Scientist: The target is a HEPN domain-containing protein from Vibrio: MITPLELLEHSQALYAQPDKNEVVLRNVARNSYYALFHKLGECQGLPNLETKKKDFGSHEVLIQRLRKSDNESYREWGLELSKLKLKRTKADYNLSRRFSDDDARKSIKVTQKIFEAMSSSRQEGIDEQENTNVLFDGCDQTKDESIKPCQPQLKVVK

The starting nanobody, numbered sequentially along its chain, is: QVKLEESGGGSVQTGGSLRLTCAASGRTSSFYPMGWFRQAPGKEREFVSGISFLGSNIGYADSVKGRFTISRDNAKNTVDLQMNSLKPEDTAIYYCAAQDFPYPLDDIEKYDYWGQGTQVTVSS

This is the structural model for those sequences.
């Protein structure tokens, strides 16, 4: 049994190798992406996607749920996860394109920043940012309950 | 900013033991590798030991392998160096250091944060 943080530390260990070659750099990007994917899978309160016949893979489903969240941090993290997914795709499939040290380093950097943000919020209660109902101070149910909770399937008009 | 404070230095006789502690503060994350370096009189600062955040990557200088043990307590935000079977040649100022990105543990040029140092003296 392993944790997302152990995946990140393995990616870091790969990058710390002396004389790392491009195969190692591509593996850094892969491991960083999967560390972040699994870490963000721990997020609570993600909206459900409307049931679609579209066959989104589990990775894209997570990205879309993050991007549709009421939590601003989750939306930003979903964007970063999607960018890292593209970098991992480059590492996996674009074998004839150069994959640089900087590509690998940035993959680690983004992943570390998000792990740090999630760890800090858990210790300081920042993970409860979405439960800080205060973000909807003017729309709290205690004052106006007639508005239905936001559901992914709620209709949108316009 | 990051502040590193060493403690636990002192004088012991050959064969003795000391435990150094480095307390880190002012950081929002403890994902950085940390390490210990030492500088004896008239010599250059040299790598002693380093440890990654989860301890899955640990390094020791050959001169201390088997005698020194590095460990990390992320709840306390500390890194310890247990030094056993001390020899006079271990006499030095010991420095705690940290990187801001996971570079090789023994690459002194990649450590951006340094403590003030603590003296260890091993008498014969």
């Amino acid at each position: 049994m392993i944790t997302p943080l152990e995946l990140l530390e393995h990616s870091q260990a790969l990058y710390a190798q002396p004389d790392k070659n491009e195969v190692v750099l591509r593996n850094v990007a892969r491991n960083s992406y999967y560390a972040l994917f699994h870490k963000l899978g721990e997020c609570q309160g993600l909206p459900n996607l409307e049931t679609k016949k579209k066959d989104f893979g589990s990775h894209e489903v997570l990205i879309q749920r993050l991007r549709k969240s009421d939590n601003e941090s989750y939306r930003e993290w979903g964007l970063e996860l999607s960018k890292l997914k593209l970098k991992r795709t480059k590492a996996d499939y674009n074998l004839s394109r150069r994959f640089s040290d900087d590509d690998a380093r940035k993959s680690i950097k983004v992943t570390q920043k998000i792990f740090e943000a999630m760890s800090s919020s858990r210790q300081e209660g920042i993970d409860e940012q979405e439960n800080t109902n205060v973000l909807f101070d003017g729309c709290d149910q205690t004052k106006d309950e007639s508005i239905k909770p936001c559901q992914p399937q709620l209709k949108v008009v316009k | 900013q990051v502040k590193l404070e060493e403690s636990g230095g002192g004088s012991v006789q050959t064969g003795g033991s000391l435990r150094l502690t480095c307390a880190a503060s002012g950081r929002t994350s403890s994902f950085y590798p940390m390490g210990w370096f030492r500088q004896a009189p008239g010599k250059e600062r040299e790598f002693v030991s380093g440890i990654s955040f989860l301890g899955s990557n640990i390094g020791y200088a050959d001169s201390v392998k088997g005698r020194f043990t590095i460990s990390r307590d992320n709840a306390k935000n500390t890194v310890d160096l247990q030094m056993n079977s001390l020899k006079p040649e271990d006499t030095a100022i010991y420095y705690c250091a940290a990187q801001d990105f996971p570079y090789p543990l023994d690459d002194i040029e990649k450590y951006d944060y340094w403590g003030q140092g603590t003296q260890v003296t091993v008498s014969s």

All structures and effects on binding here are computed, not measured.

What happens with binder Tyr32 to Arg in CDR1, together with Asp100 to Phe in CDR3?

Colleague: The pair is predicted to weaken binding. Tyr32 only grazes target Gln112 and Glu116, and Asp100 has no consistent partner. The mutant cannot be placed reliably on the target, so contacts do not explain the loss, and neither replacement can be singled out. The starting design stays.

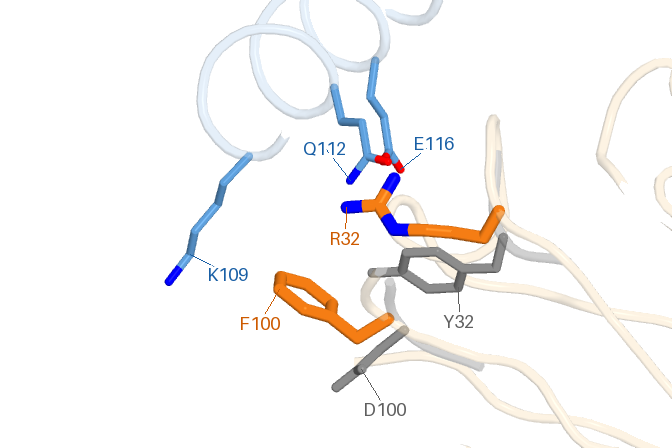
Binder Tyr32 to Arg and Asp100 to Phe, with old side chains gray, new ones orange, and target Lys109, Gln112 and Glu116 blue. In every panel, a dashed line is a polar contact in that particular model; only those that persist from model to model count as bonds in the text.

Scientist: What about binder Ser56 to Arg with Asn57 to Tyr, both in CDR2?

Colleague: They are predicted to strengthen binding greatly, and this mutant becomes the running best. Ser56 hydrogen-bonds to target Glu9, whereas Arg56 forms a salt bridge with it, lies against both Glu9 and Glu6, and hydrogen-bonds to the Glu6 backbone. Asn57 has no lasting contact, but Tyr57 rests on target Glu9, His10 and Ala13 and hydrogen-bonds to His10. The binder shifts, and its Gly55 backbone also bonds to Glu9. A positive charge beside an acidic patch and a ring covering more helix probably both help, though their shares cannot be separated.

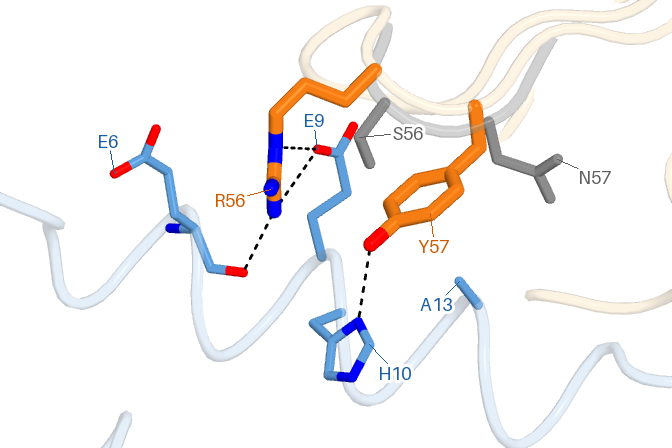
Binder Ser56 to Arg and Asn57 to Tyr near target Glu6, Glu9, His10 and Ala13, with the old binder overlaid on the new pose.

Scientist: How does binder Phe101 to Tyr fare in CDR3?

Colleague: It is predicted to be strongly deleterious, so Phe101 stays. Phenylalanine nestles among target Tyr15, Arg105, Ile108 and Lys109. Tyrosine gains a hydrogen bond to the Arg105 backbone but loses Lys109, and as the binder moves, its Tyr103 leaves target Tyr15. The site may accommodate the hydroxyl only by disturbing nearby packing.

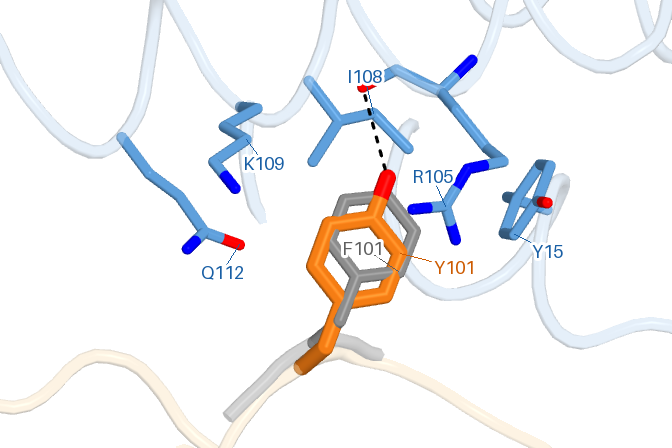
Binder Phe101 to Tyr, with target Tyr15, Arg105, Ile108 and Lys109.

Scientist: And binder Phe53 to His, in CDR2?

Colleague: That is predicted to weaken binding and is not kept. Either ring lies against target Leu5, so although the pose changes, the contacts say little. Histidine, being more polar, is plausibly a poorer partner for leucine.

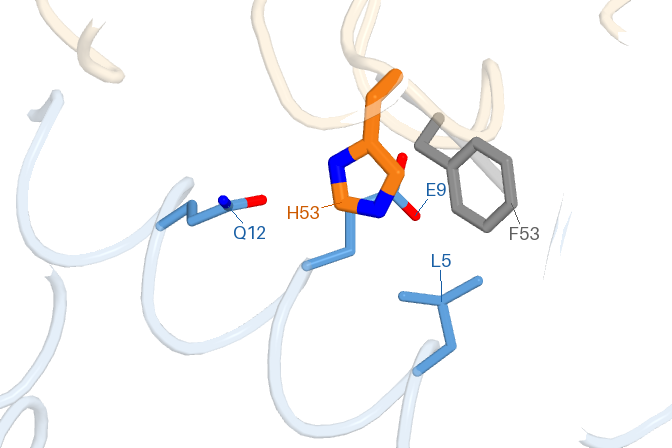
Binder Phe53 to His, with target Leu5, Glu9 and Gln12.

Scientist: What does binder Phe101 to Lys do?

Colleague: Binding is predicted to weaken sharply, and the running best is unchanged. No dependable pose emerges for the mutant. A flexible, charged chain probably cannot replace the ring against target Tyr15 and Ile108, and target Arg105 and Lys109 may repel it.

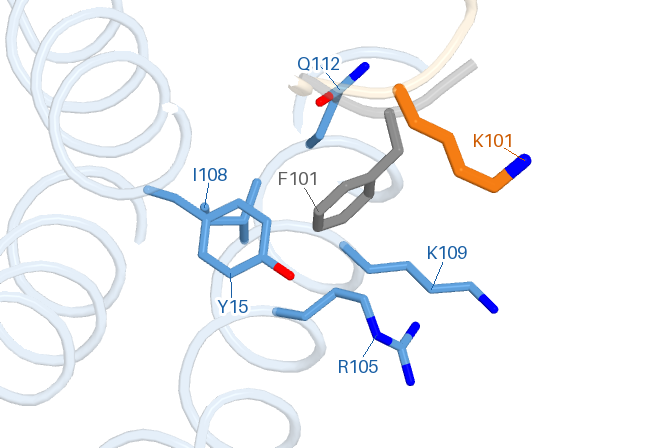
Binder Phe101 to Lys, with target Tyr15, Arg105, Ile108 and Lys109.

Scientist: How about binder Tyr103 to Leu, in the same loop?

Colleague: This replacement is predicted to be deleterious, so Tyr103 remains. Its ring sits against target Tyr15, while leucine only brushes Tyr15 and Ala16. The binder also moves, separating its Pro102 from target Ile108. Contact between the two aromatic rings may help seat this stretch of CDR3.

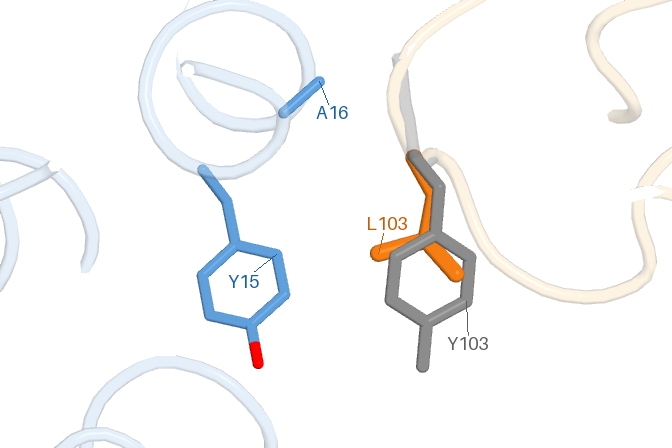
Binder Tyr103 to Leu near target Tyr15 and Ala16, with the old binder overlaid on the new pose.

Scientist: What comes of binder Tyr32 to Leu?

Colleague: It is predicted to be beneficial and joins the running best. Tyr32 skims target Gln112, and Leu32 makes similarly faint contact with target Gln12 and Gln112. That hardly explains the gain. The pose shifts, so perhaps the smaller side chain lets neighbouring loops settle better.

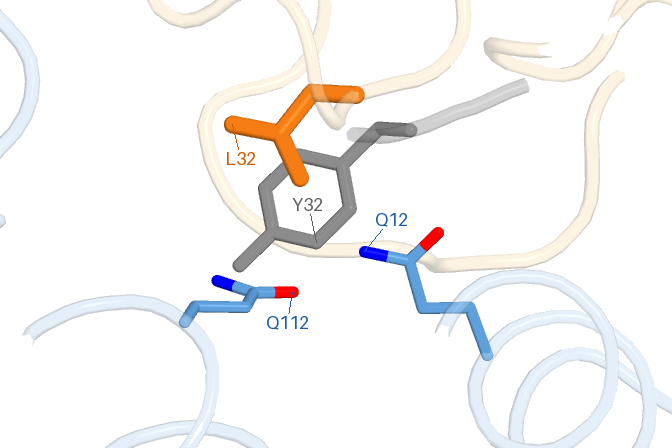
Binder Tyr32 to Leu, with target Gln12 and Gln112.

Scientist: And binder Tyr113 to Leu, at the end of CDR3?

Colleague: The change is predicted to be neutral and is not carried forward. Neither side chain holds a steady contact with the target. The binder shifts and its Tyr103 loses target Tyr15, with no evident net cost here.

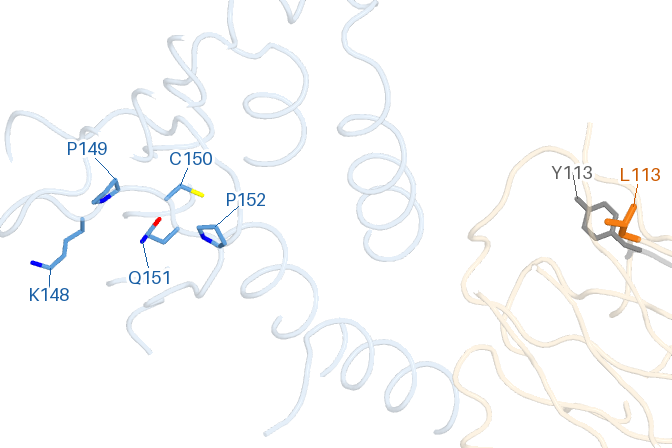
Binder Tyr113 to Leu, with target Lys148 through Pro152.

Scientist: What about combining binder Phe31 to Glu in CDR1 with Pro102 to Ile in CDR3?

Colleague: Together they are predicted to be highly deleterious, and both are dropped. Phe31 lies against target Leu5, Phe115 and Glu116, with a backbone hydrogen bond to Gln12, while Pro102 meets target Gln12 and Ile108. The mutant's placement is uncertain. Glutamate may clash with a partly hydrophobic, partly acidic patch, and removing proline may loosen the loop, but either could be responsible.

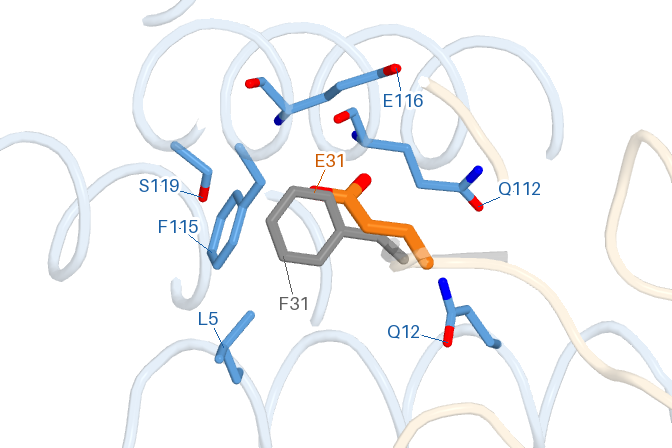
Binder Phe31 to Glu, with target Leu5, Gln12, Phe115 and Glu116.

Scientist: How does binder Leu105 to Tyr, in CDR3, compare?

Colleague: It is predicted to strengthen binding, giving a new running best. Leu105 has no regular partner, whereas Tyr105 reaches target Ala16. In the adjusted pose, binder Phe53 also gains contact with target Leu8, Glu9 and Gln12. The benefit may come both from the larger ring covering the helix end and from closer seating of CDR2.

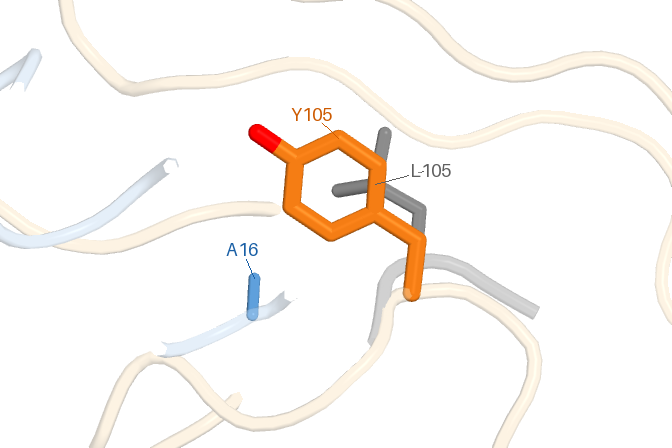
Binder Leu105 to Tyr, with target Ala16.

Scientist: What happens with binder Ser29 to Asn in CDR1 plus Ser52 to Asp in CDR2?

Colleague: A large weakening of binding is predicted, so both serines stay. Ser29 hydrogen-bonds to target Glu116, and Ser52 touches and hydrogen-bonds to target Glu9. There is no trustworthy pose for the mutant. Repulsion between Asp52 and Glu9 is a reasonable guess, although this pair does not isolate it.

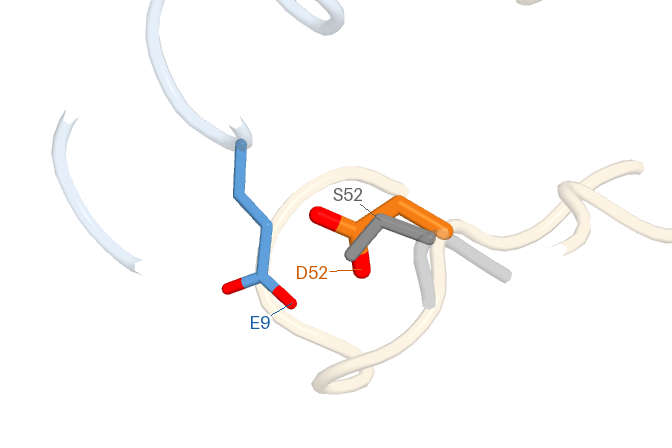
Binder Ser52 to Asp, with target Glu9.

Scientist: And binder Phe53 to Arg?

Colleague: That mutant is predicted to be deleterious and is set aside. Phe53 now covers target Leu5, Leu8, Glu9 and Gln12, but arginine scarcely reaches Glu9. The binder moves, losing the hydrogen bonds from its Ser29 to target Glu116 and from its Phe31 backbone to target Gln12. As with histidine, the result suggests that this position prefers a nonpolar ring, despite the nearby acid.

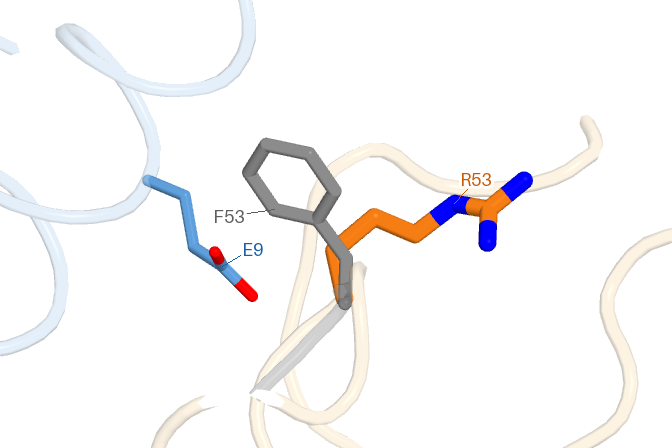
Binder Phe53 to Arg near target Glu9, with the old binder overlaid on the new pose.

Scientist: What does binder Ser29 to Arg do?

Colleague: Its predicted effect is neutral, and Ser29 is retained. The hydrogen bond to target Glu116 gives way to a glancing contact, with no salt bridge. The pose shifts too, taking binder Phe53 off target Leu8, Glu9 and Gln12. The contacts do not explain why these losses are tolerated.

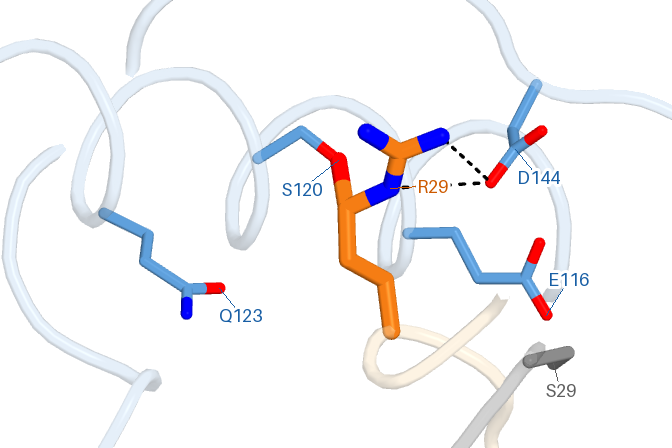
Binder Ser29 to Arg near target Glu116, Ser120, Gln123 and Asp144, with the old binder overlaid on the new pose.

Scientist: How about binder Phe101 to Val?

Colleague: Valine is predicted to weaken binding severely and is not adopted. It keeps contact with target Arg105 and Lys109 but misses Tyr15 and Ile108. The binder's Asp100 backbone gains a hydrogen bond to target Gln112, while its Ser29 loses target Glu116 and its Tyr105 loses target Ala16. Taken with tyrosine and lysine, this suggests the site needs both the reach and the nonpolar tip of phenylalanine.

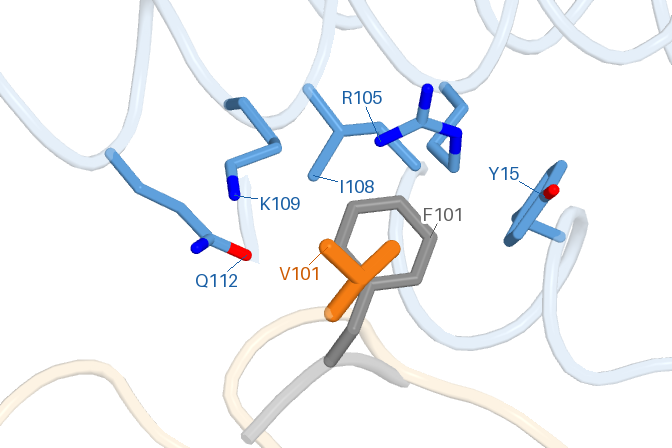
Binder Phe101 to Val, with target Tyr15, Arg105, Ile108, Lys109 and Gln112.

Scientist: And binder Arg56 to Val?

Colleague: It is predicted to be deleterious, so Arg56 stays. In the running best, arginine lies along target Glu6 and Glu9, forms salt bridges with both, and bonds to Glu9 through its backbone. Valine only grazes Glu9. After the accompanying shift, binder Phe53 trades its packing against target Leu8 and Glu9 for a backbone hydrogen bond to Glu9, and binder Ser29 loses target Glu116. The long, positive side chain appears to contribute in its own right.

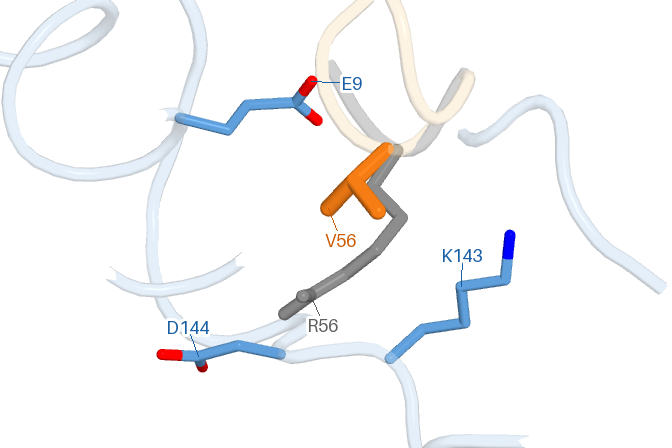
Binder Arg56 to Val near target Glu9, Lys143 and Asp144, with the old binder overlaid on the new pose.

Scientist: Which design is best overall?

Colleague: The one carrying Tyr32 to Leu, Ser56 to Arg, Asn57 to Tyr and Leu105 to Tyr. It is predicted to bind far better than the start, and its interface is modelled with confidence. Its sequence is: QVKLEESGGGSVQTGGSLRLTCAASGRTSSFLPMGWFRQAPGKEREFVSGISFLGRYIGYADSVKGRFTISRDNAKNTVDLQMNSLKPEDTAIYYCAAQDFPYPYDDIEKYDYWGQGTQVTVSS

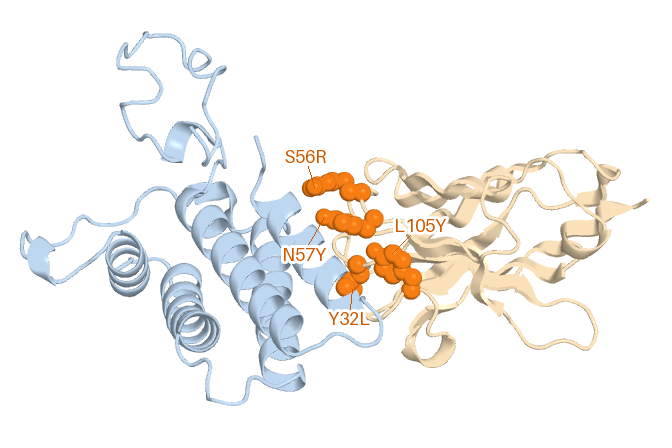
The whole final complex, with the target pale blue, the binder pale orange, and side chains that differ from the start as orange spheres.

Scientist: So what does this target want from a binder?

Colleague: The predictions favor a CDR2 that surrounds target Glu9 with hydrogen bonds, from binder Ser52 and the backbone of Leu54, Gly55 and Arg56. They favor a long positive side chain at binder position 56 for target Glu6 and Glu9, paired with tyrosine at 57 against target His10 and Ala13.

Rings carry much of the rest. Binder Phe101 appears especially demanding, at target Tyr15 and Ile108, while binder Phe53 and Phe31 cover the patch around target Leu5. Binder Tyr103 and Tyr105 suit target Tyr15 and Ala16, and leucine is preferred to tyrosine at the lightly engaged binder position 32.

The predictions argue against shrinking the rings at binder positions 101 and 103, or adding polarity or charge at 53 and 101. Acids at binder positions 31 and 52 also look risky, though that evidence comes only from double mutants. An extra hydrogen bond is not expected to help when it costs the aromatic packing around it.